The target is cytokinin riboside 5'-monophosphate phosphoribohydrolase from Pseudomonadota. The site in question combines its C-terminal helix and tail with its N-terminal segment and nearby residues.

Target sequence: MKKNTPAVCVFCGSLPGKNPKYTETARRLGTLIGEQGYRLVFGAGAVGLMGEVARAAQAAHAPVTGIIPRFLRSHEPPLETAEKLIFTTHMQERKQRMLHLADAFVLLPGGIGTLDEFFEVVVEGQLHVHKKPIVLINQDNFYVPLIKLLDHIVAEGFAHGNINALYHLATDADEAMDIVSTALSAGEASAAEDILQD

The starting binder, a helical minibinder of 89 residues: MSLEERIQDLLERLARAIARVYRALRRAGSGRDRRRYRRRLRRLFRAFYRLAQREGRAAAIRSFRRLIRRADPRLAGILSVLFEDFVDE

Every structure here is computed, and every statement about binding is inferred from those models, with nothing measured. Each design is compared with the reference, the best design so far, which is initially the starting binder.

## Positions 43 and 53

Do Arg43Leu and Gln53Val, both in the binder's second helix, improve predicted binding? Yes, it goes up. Arg43 forms a salt bridge with the target's Asp198, whereas leucine only grazes Ile195. Valine keeps the glutamine's packing on target Pro6 and adds Gly37. A compact nonpolar side chain may suit that patch, though the credit cannot be divided between the mutations. This design becomes the reference.

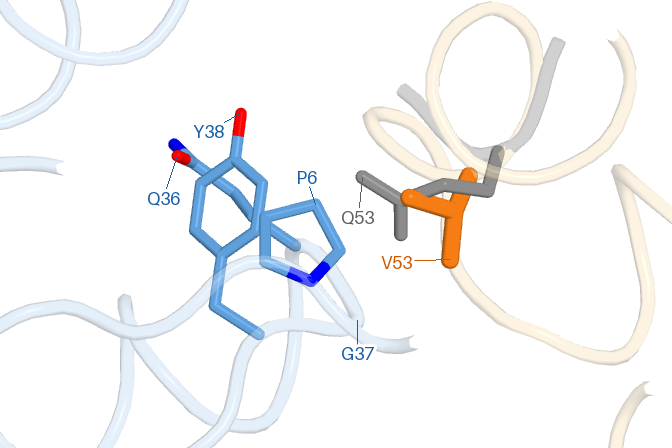
Gln53Val near Pro6, Gln36, Gly37 and Tyr38, with the old side chain gray, the new one orange and target residues blue. These views use one predicted model apiece and draw its polar contacts as dashes; the discussion ignores those that don't recur across predictions.

## Positions 43 and 47

Do Leu43Arg and Ala47Ile strengthen the binder's modelled hold? No, it stays roughly where it was. The restored arginine packs on target Ile195 without recovering its salt bridge. Isoleucine rests against target Ala191, Ala192 and Ile195, where alanine made only slight contact. Binder Leu14 gains packing on Ala192, but Arg6 loses its hydrogen bond to target Ser190, so gains and losses may cancel. Neither mutation is kept.

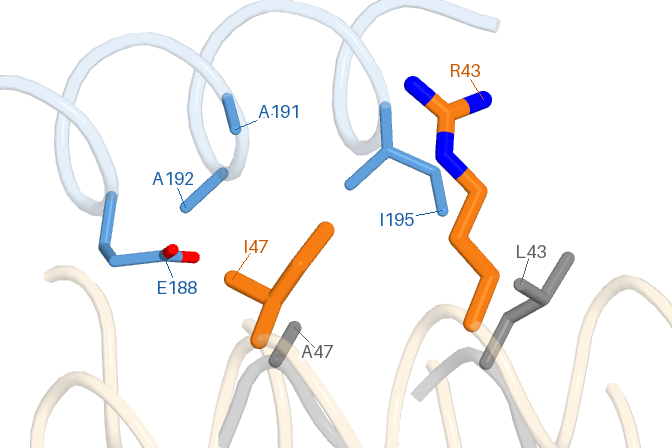
Ala47Ile and Leu43Arg with target Glu188, Ala191, Ala192 and Ile195.

## Positions 3 and 55

Does the variant with Leu3Met and Glu55Lys weaken or strengthen the predicted association? It does neither. In the first helix, methionine lies on target Ala186 just as leucine does. Lysine, like glutamate, only brushes target Glu35 and Gln36, so the charge reversal makes no salt bridge. Binder Arg6 again loses its bond to Ser190. The reference stands.

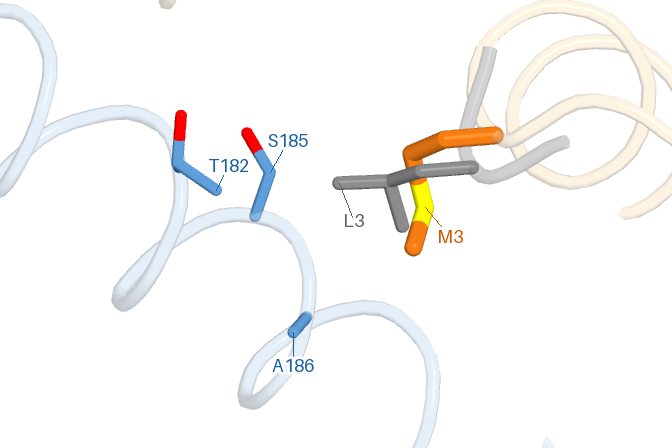
Leu3Met beside target Thr182, Ser185 and Ala186.

## Position 74

Is Arg74Glu a help, a hindrance or neither for predicted binding? A help. Neither side chain at this position in the fourth helix makes steady contact with the target, so the contacts do not explain the gain. One guess is that removing a positive charge benefits this arginine-rich binder's own fold. Glu74 joins the reference.

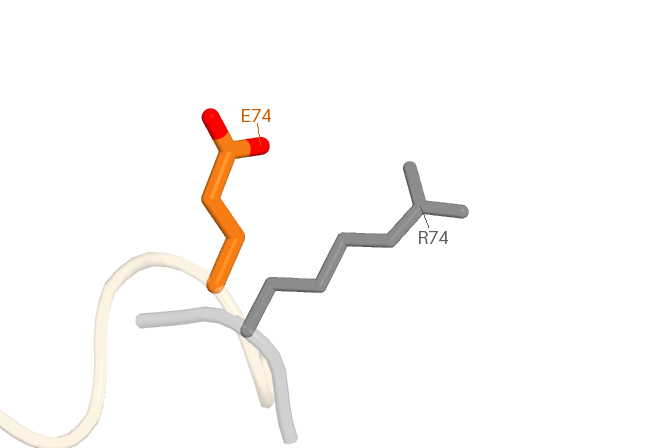
Arg74Glu, with no target residue close enough to be drawn.

## Positions 55 and 88

Are Glu55Thr and Asp88Tyr expected to make the binder bind better? No, much worse. The binder shifts on the target, and threonine packs on Ser185 and Glu188, away from the glutamate's neighbours. In the fourth helix, Asp88 lies against target Lys2, a suitable partner for an acid, while tyrosine only skims Met1. Binder Leu44 loses its packing on Ile195, and Arg46 its hydrogen bond to the backbone of target Lys3. New contacts elsewhere apparently fail to compensate. Either mutation could be responsible, and both are dropped.

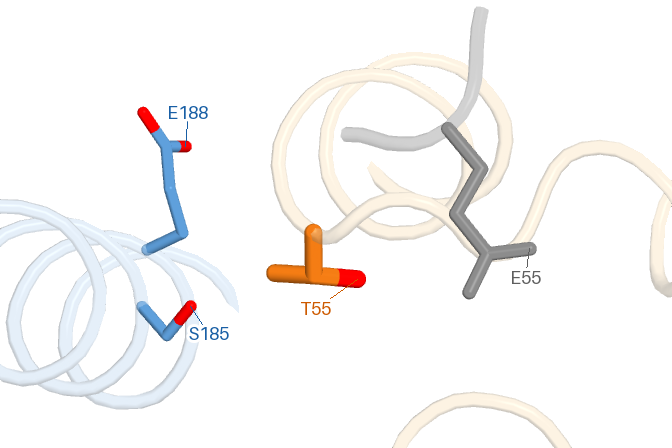
Glu55Thr near target Ser185 and Glu188, with the old binder laid onto the new pose.

## Position 50

Does Arg50Phe tighten the computed grip on the target? No, it becomes far weaker. From the second helix, Arg50 packs on target Pro6 and Glu188 and forms salt bridges with Asp103 and Glu188. Phenylalanine keeps that packing and adds Asn4 and Thr5, but has no charge to offer the acids. Binder Arg46 also loses its hydrogen bonds to Lys3 and Asn4. This lone mutation suggests that ring packing cannot replace the polar network, and Arg50 stays.

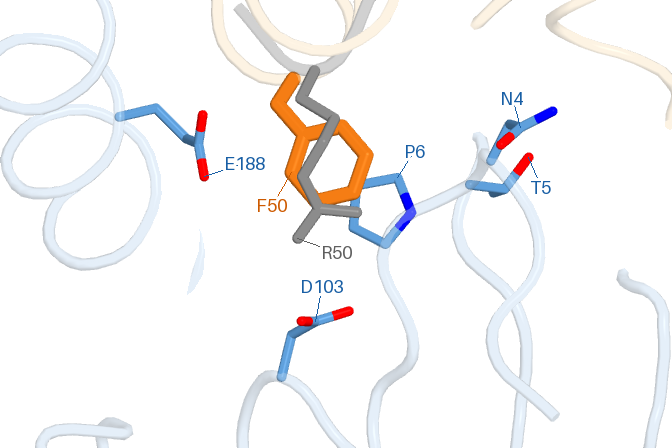
Arg50Phe among target Asn4, Thr5, Pro6, Asp103 and Glu188.

## Positions 54 and 55

Do Arg54Pro and Glu55Gly weaken or strengthen the modelled association? They strengthen it. These positions close the second helix, and their contacts remain faint: 54 with target Gln36, Tyr38 and Ser185, and 55 with Glu35 and Gln36. What changes is that binder Arg50 gains a hydrogen bond to the backbone of target Asn4. Proline and glycine both tend to end helices and may reshape this turn, though that is an inference. Both enter the reference.

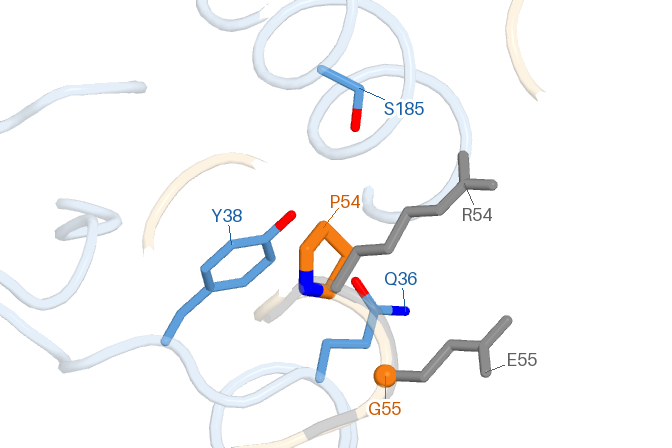
Arg54Pro and Glu55Gly near target Gln36, Tyr38 and Ser185.

## Positions 44 and 86

What is the predicted verdict on Leu44Trp with Phe86Asn? A large hindrance. Tryptophan in the second helix still packs on target Ile195, but binder Arg40 loses its packing and backbone hydrogen bond there, perhaps through crowding. In the fourth helix, asparagine keeps the backbone hydrogen bond to target Asn4 while giving up the phenylalanine's packing. Binder Arg46 also trades its hydrogen bond to Asn4 for packing. Both ends of the site are disturbed, and neither mutation is retained.

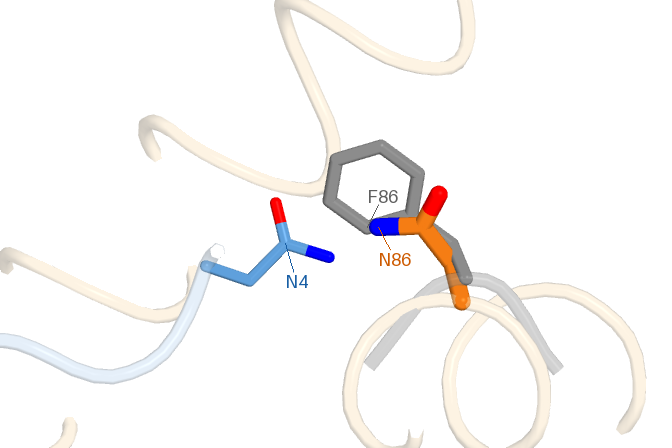
Phe86Asn beside target Asn4.

## Positions 49 and 55

Do Tyr49His and Gly55Lys raise predicted binding? No, it falls. In the second helix, Tyr49 packs on target Thr5, whereas histidine hydrogen-bonds to it. Lysine scarcely reaches target Glu35. Binder Pro54 gains packing on Tyr38, but Arg46 and Arg50 lose their hydrogen bonds to Asn4. Lys55 appeared earlier with no net cost, which casts some suspicion on histidine, although the surrounding residues have since changed. The reference is unchanged.

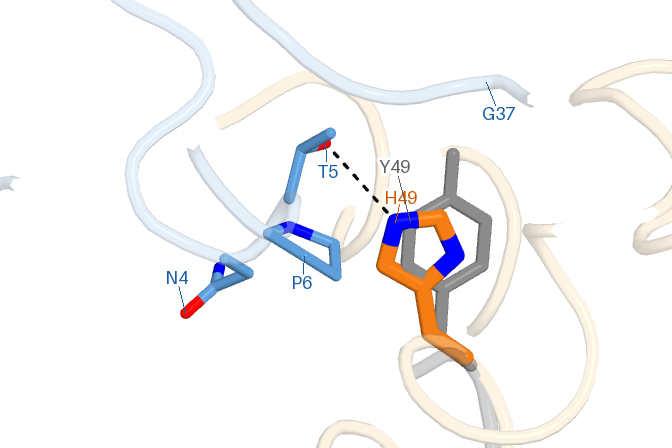
Tyr49His with target Asn4, Thr5, Pro6 and Gly37.

## Positions 43 and 50

Do Leu43Ile and Arg50Lys strengthen the expected hold on the target? No, it gets much weaker. Isoleucine packs more fully than leucine on target Ile195. Lysine keeps the positive charge and the packing on Pro6 and Glu188, yet loses the salt bridges and the hydrogen bond to Asn4. Arginine's longer reach and broad guanidinium group probably matter here, though the mutations are not tested separately. Both are set aside.

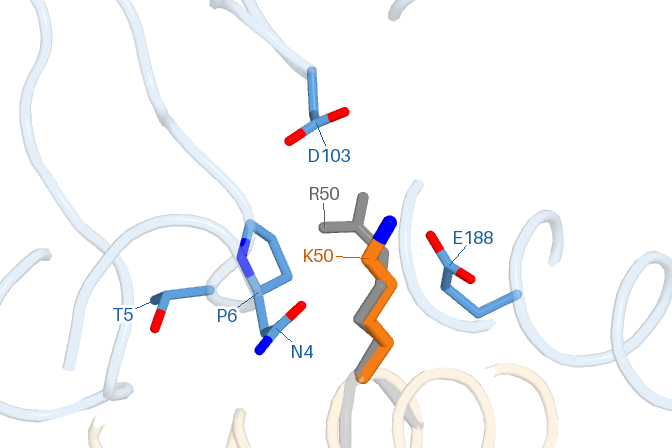
Arg50Lys among target Asn4, Thr5, Pro6, Asp103 and Glu188.

## Positions 42 and 50

Does pairing Arg42Leu with Arg50Val weaken or strengthen the computed association? It weakens it greatly. The binder can no longer be placed reliably, so its new contacts are unknown. In the reference, Arg42 in the second helix has no steady partner, while Arg50 links the target's N-terminal segment to Asp103 and Glu188. Short, uncharged valine is thus the likelier cause. Both arginines remain.

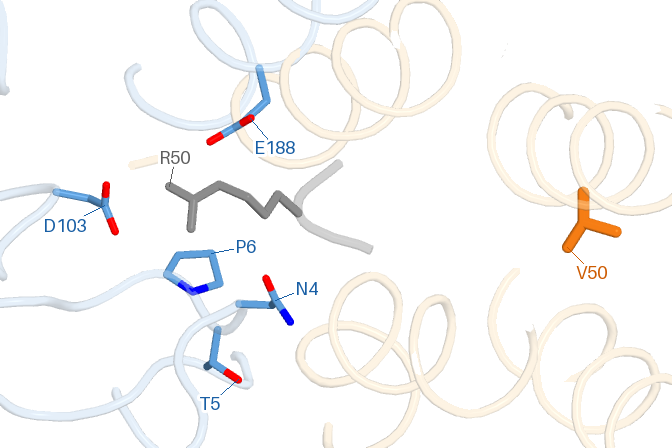
Arg50Val laid onto the earlier design's pose, with target Asn4, Thr5, Pro6, Asp103 and Glu188.

## Position 55

Does Gly55Ala help or hinder predicted binding? Neither, really. Glycine lightly touches target Glu35 and Gln36, and alanine only Glu35. Binder Arg50 loses its hydrogen bond to the Asn4 backbone at little apparent cost. So glycine seems not to be essential, and that bond alone is unlikely to explain the earlier gain. The reference keeps Gly55.

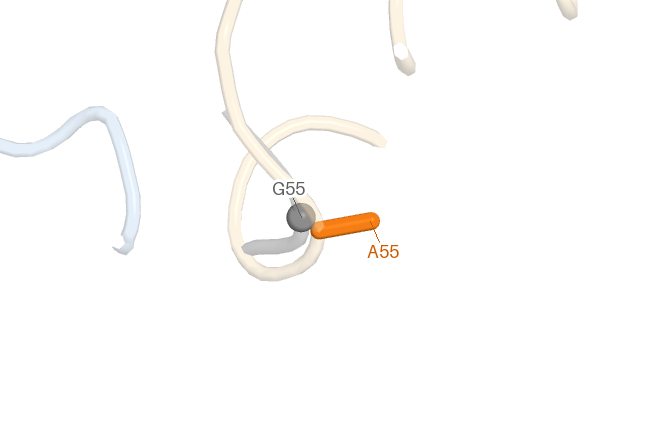
Gly55Ala, with no target residue near enough to be drawn.

## Positions 47 and 89

Do Ala47Glu and Glu89Ala give better modelled binding? No, it is far worse. Where alanine just touches target Ile195, glutamate packs on it and forms a salt bridge with Lys2, but also brings its negative charge close to Glu188. At the binder's C-terminus, Ala89 loses the backbone hydrogen bond that Glu89 makes with target Lys3. Binder Arg50 loses its bond to Asn4 too. Repulsion and a loosened tail may both contribute, and neither mutation is adopted.

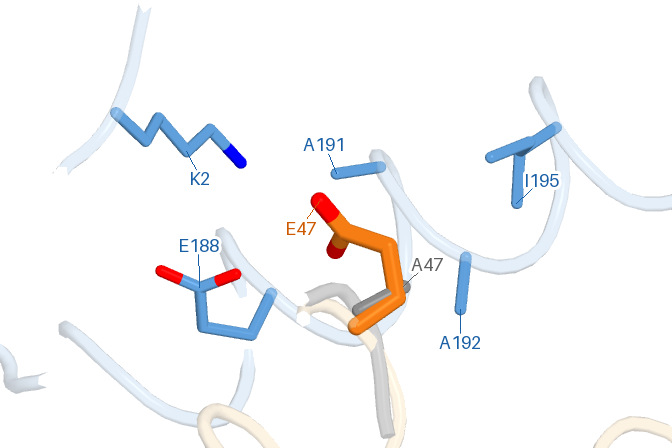
Ala47Glu with target Lys2, Glu188, Ala191, Ala192 and Ile195.

## Positions 40 and 56

Do Arg40Tyr and Gly56Ala firm up the predicted hold? No, it weakens sharply, and the model finds no dependable placement for the binder. In the reference, Arg40 in the second helix packs on target Ile195 and Asp198, hydrogen-bonds to the Ile195 backbone and forms a salt bridge with Asp198. Tyrosine cannot supply that charge. Gly56 only skirts target Glu35, Gln36 and Gly37, but its loop may need glycine's flexibility. The blame cannot be assigned, and the reference stands.

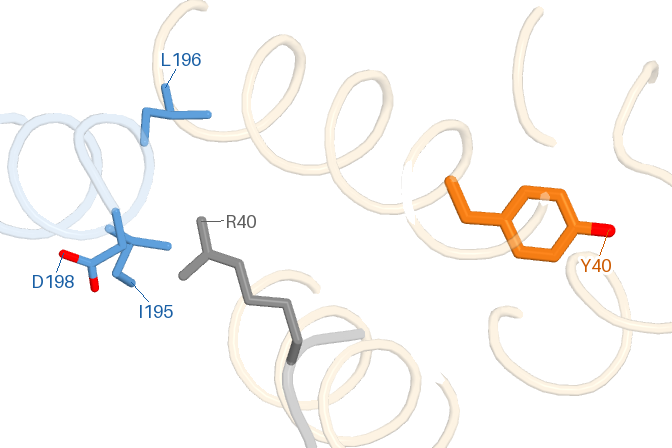
Arg40Tyr laid onto the earlier design's pose, with target Ile195, Leu196 and Asp198.

## Positions 6 and 40

Do Arg6Gln and Arg40Lys weaken or strengthen the expected association? They weaken it considerably. From the first helix, Arg6 packs on target Ala189, hydrogen-bonds to Ser190 and forms a salt bridge with Glu193; glutamine has no steady contact. Lys40 replaces the arginine's contacts with just a hydrogen bond to the Asp198 backbone. Binder Arg13 picks up a salt bridge with Glu193, but Phe86 loses its backbone bond to Asn4. Either mutation could be costly, and neither is kept.

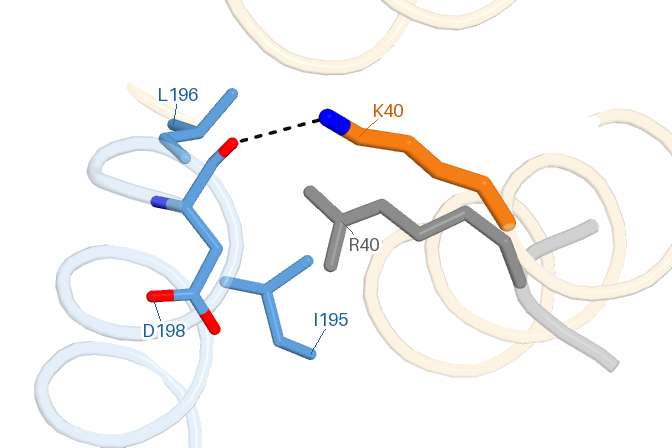
Arg40Lys beside target Ile195, Leu196 and Asp198.

## What the target wants

The best design carries Arg43Leu, Gln53Val, Arg54Pro, Glu55Gly and Arg74Glu. It is predicted to bind far better than the starting binder, with a confidently modelled interface.

Its sequence: MSLEERIQDLLERLARAIARVYRALRRAGSGRDRRRYRRRLRLLFRAFYRLAVPGGRAAAIRSFRRLIRRADPELAGILSVLFEDFVDE

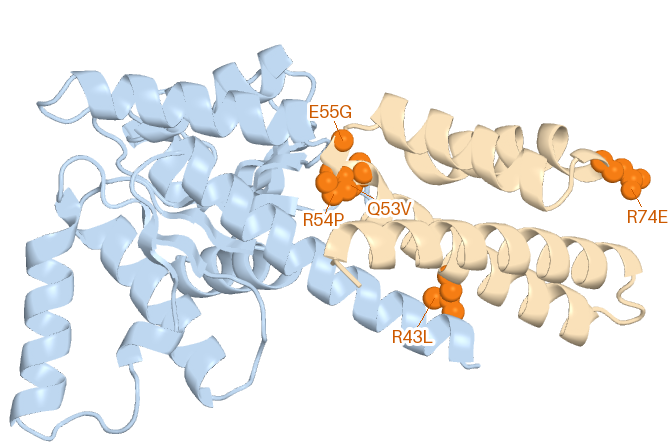
The whole final complex, with the target pale blue, the binder pale orange and the side chains that differ from the start as orange spheres.

The predictions favor arginines facing the target's acids. The evidence is clearest for binder Arg50, between Asp103 and Glu188. Arg40 at Asp198 and Arg6 at Glu193 also look important, though they are changed only in paired mutations.

Along the target's C-terminal helix, the models favor keeping nonpolar packing from binder Leu10, Leu14, Leu44 and Leu51, which together cover Ala189, Ala192, Ile195 and Leu196. The target's N-terminal segment takes hydrogen bonds from binder Arg46 and the backbones of Phe86 and Glu89, with packing from Tyr49, Val53 and Phe86. Away from the interface, glutamate is preferred to arginine at binder position 74.

The predictions argue against replacing the anchoring arginines, even with lysine. More tentatively, they discourage an acid at binder position 47 near Glu188, a bulky ring at 44, and disturbing the binder's C-terminal residues. Extra packing does not appear to make up for lost salt bridges at position 50.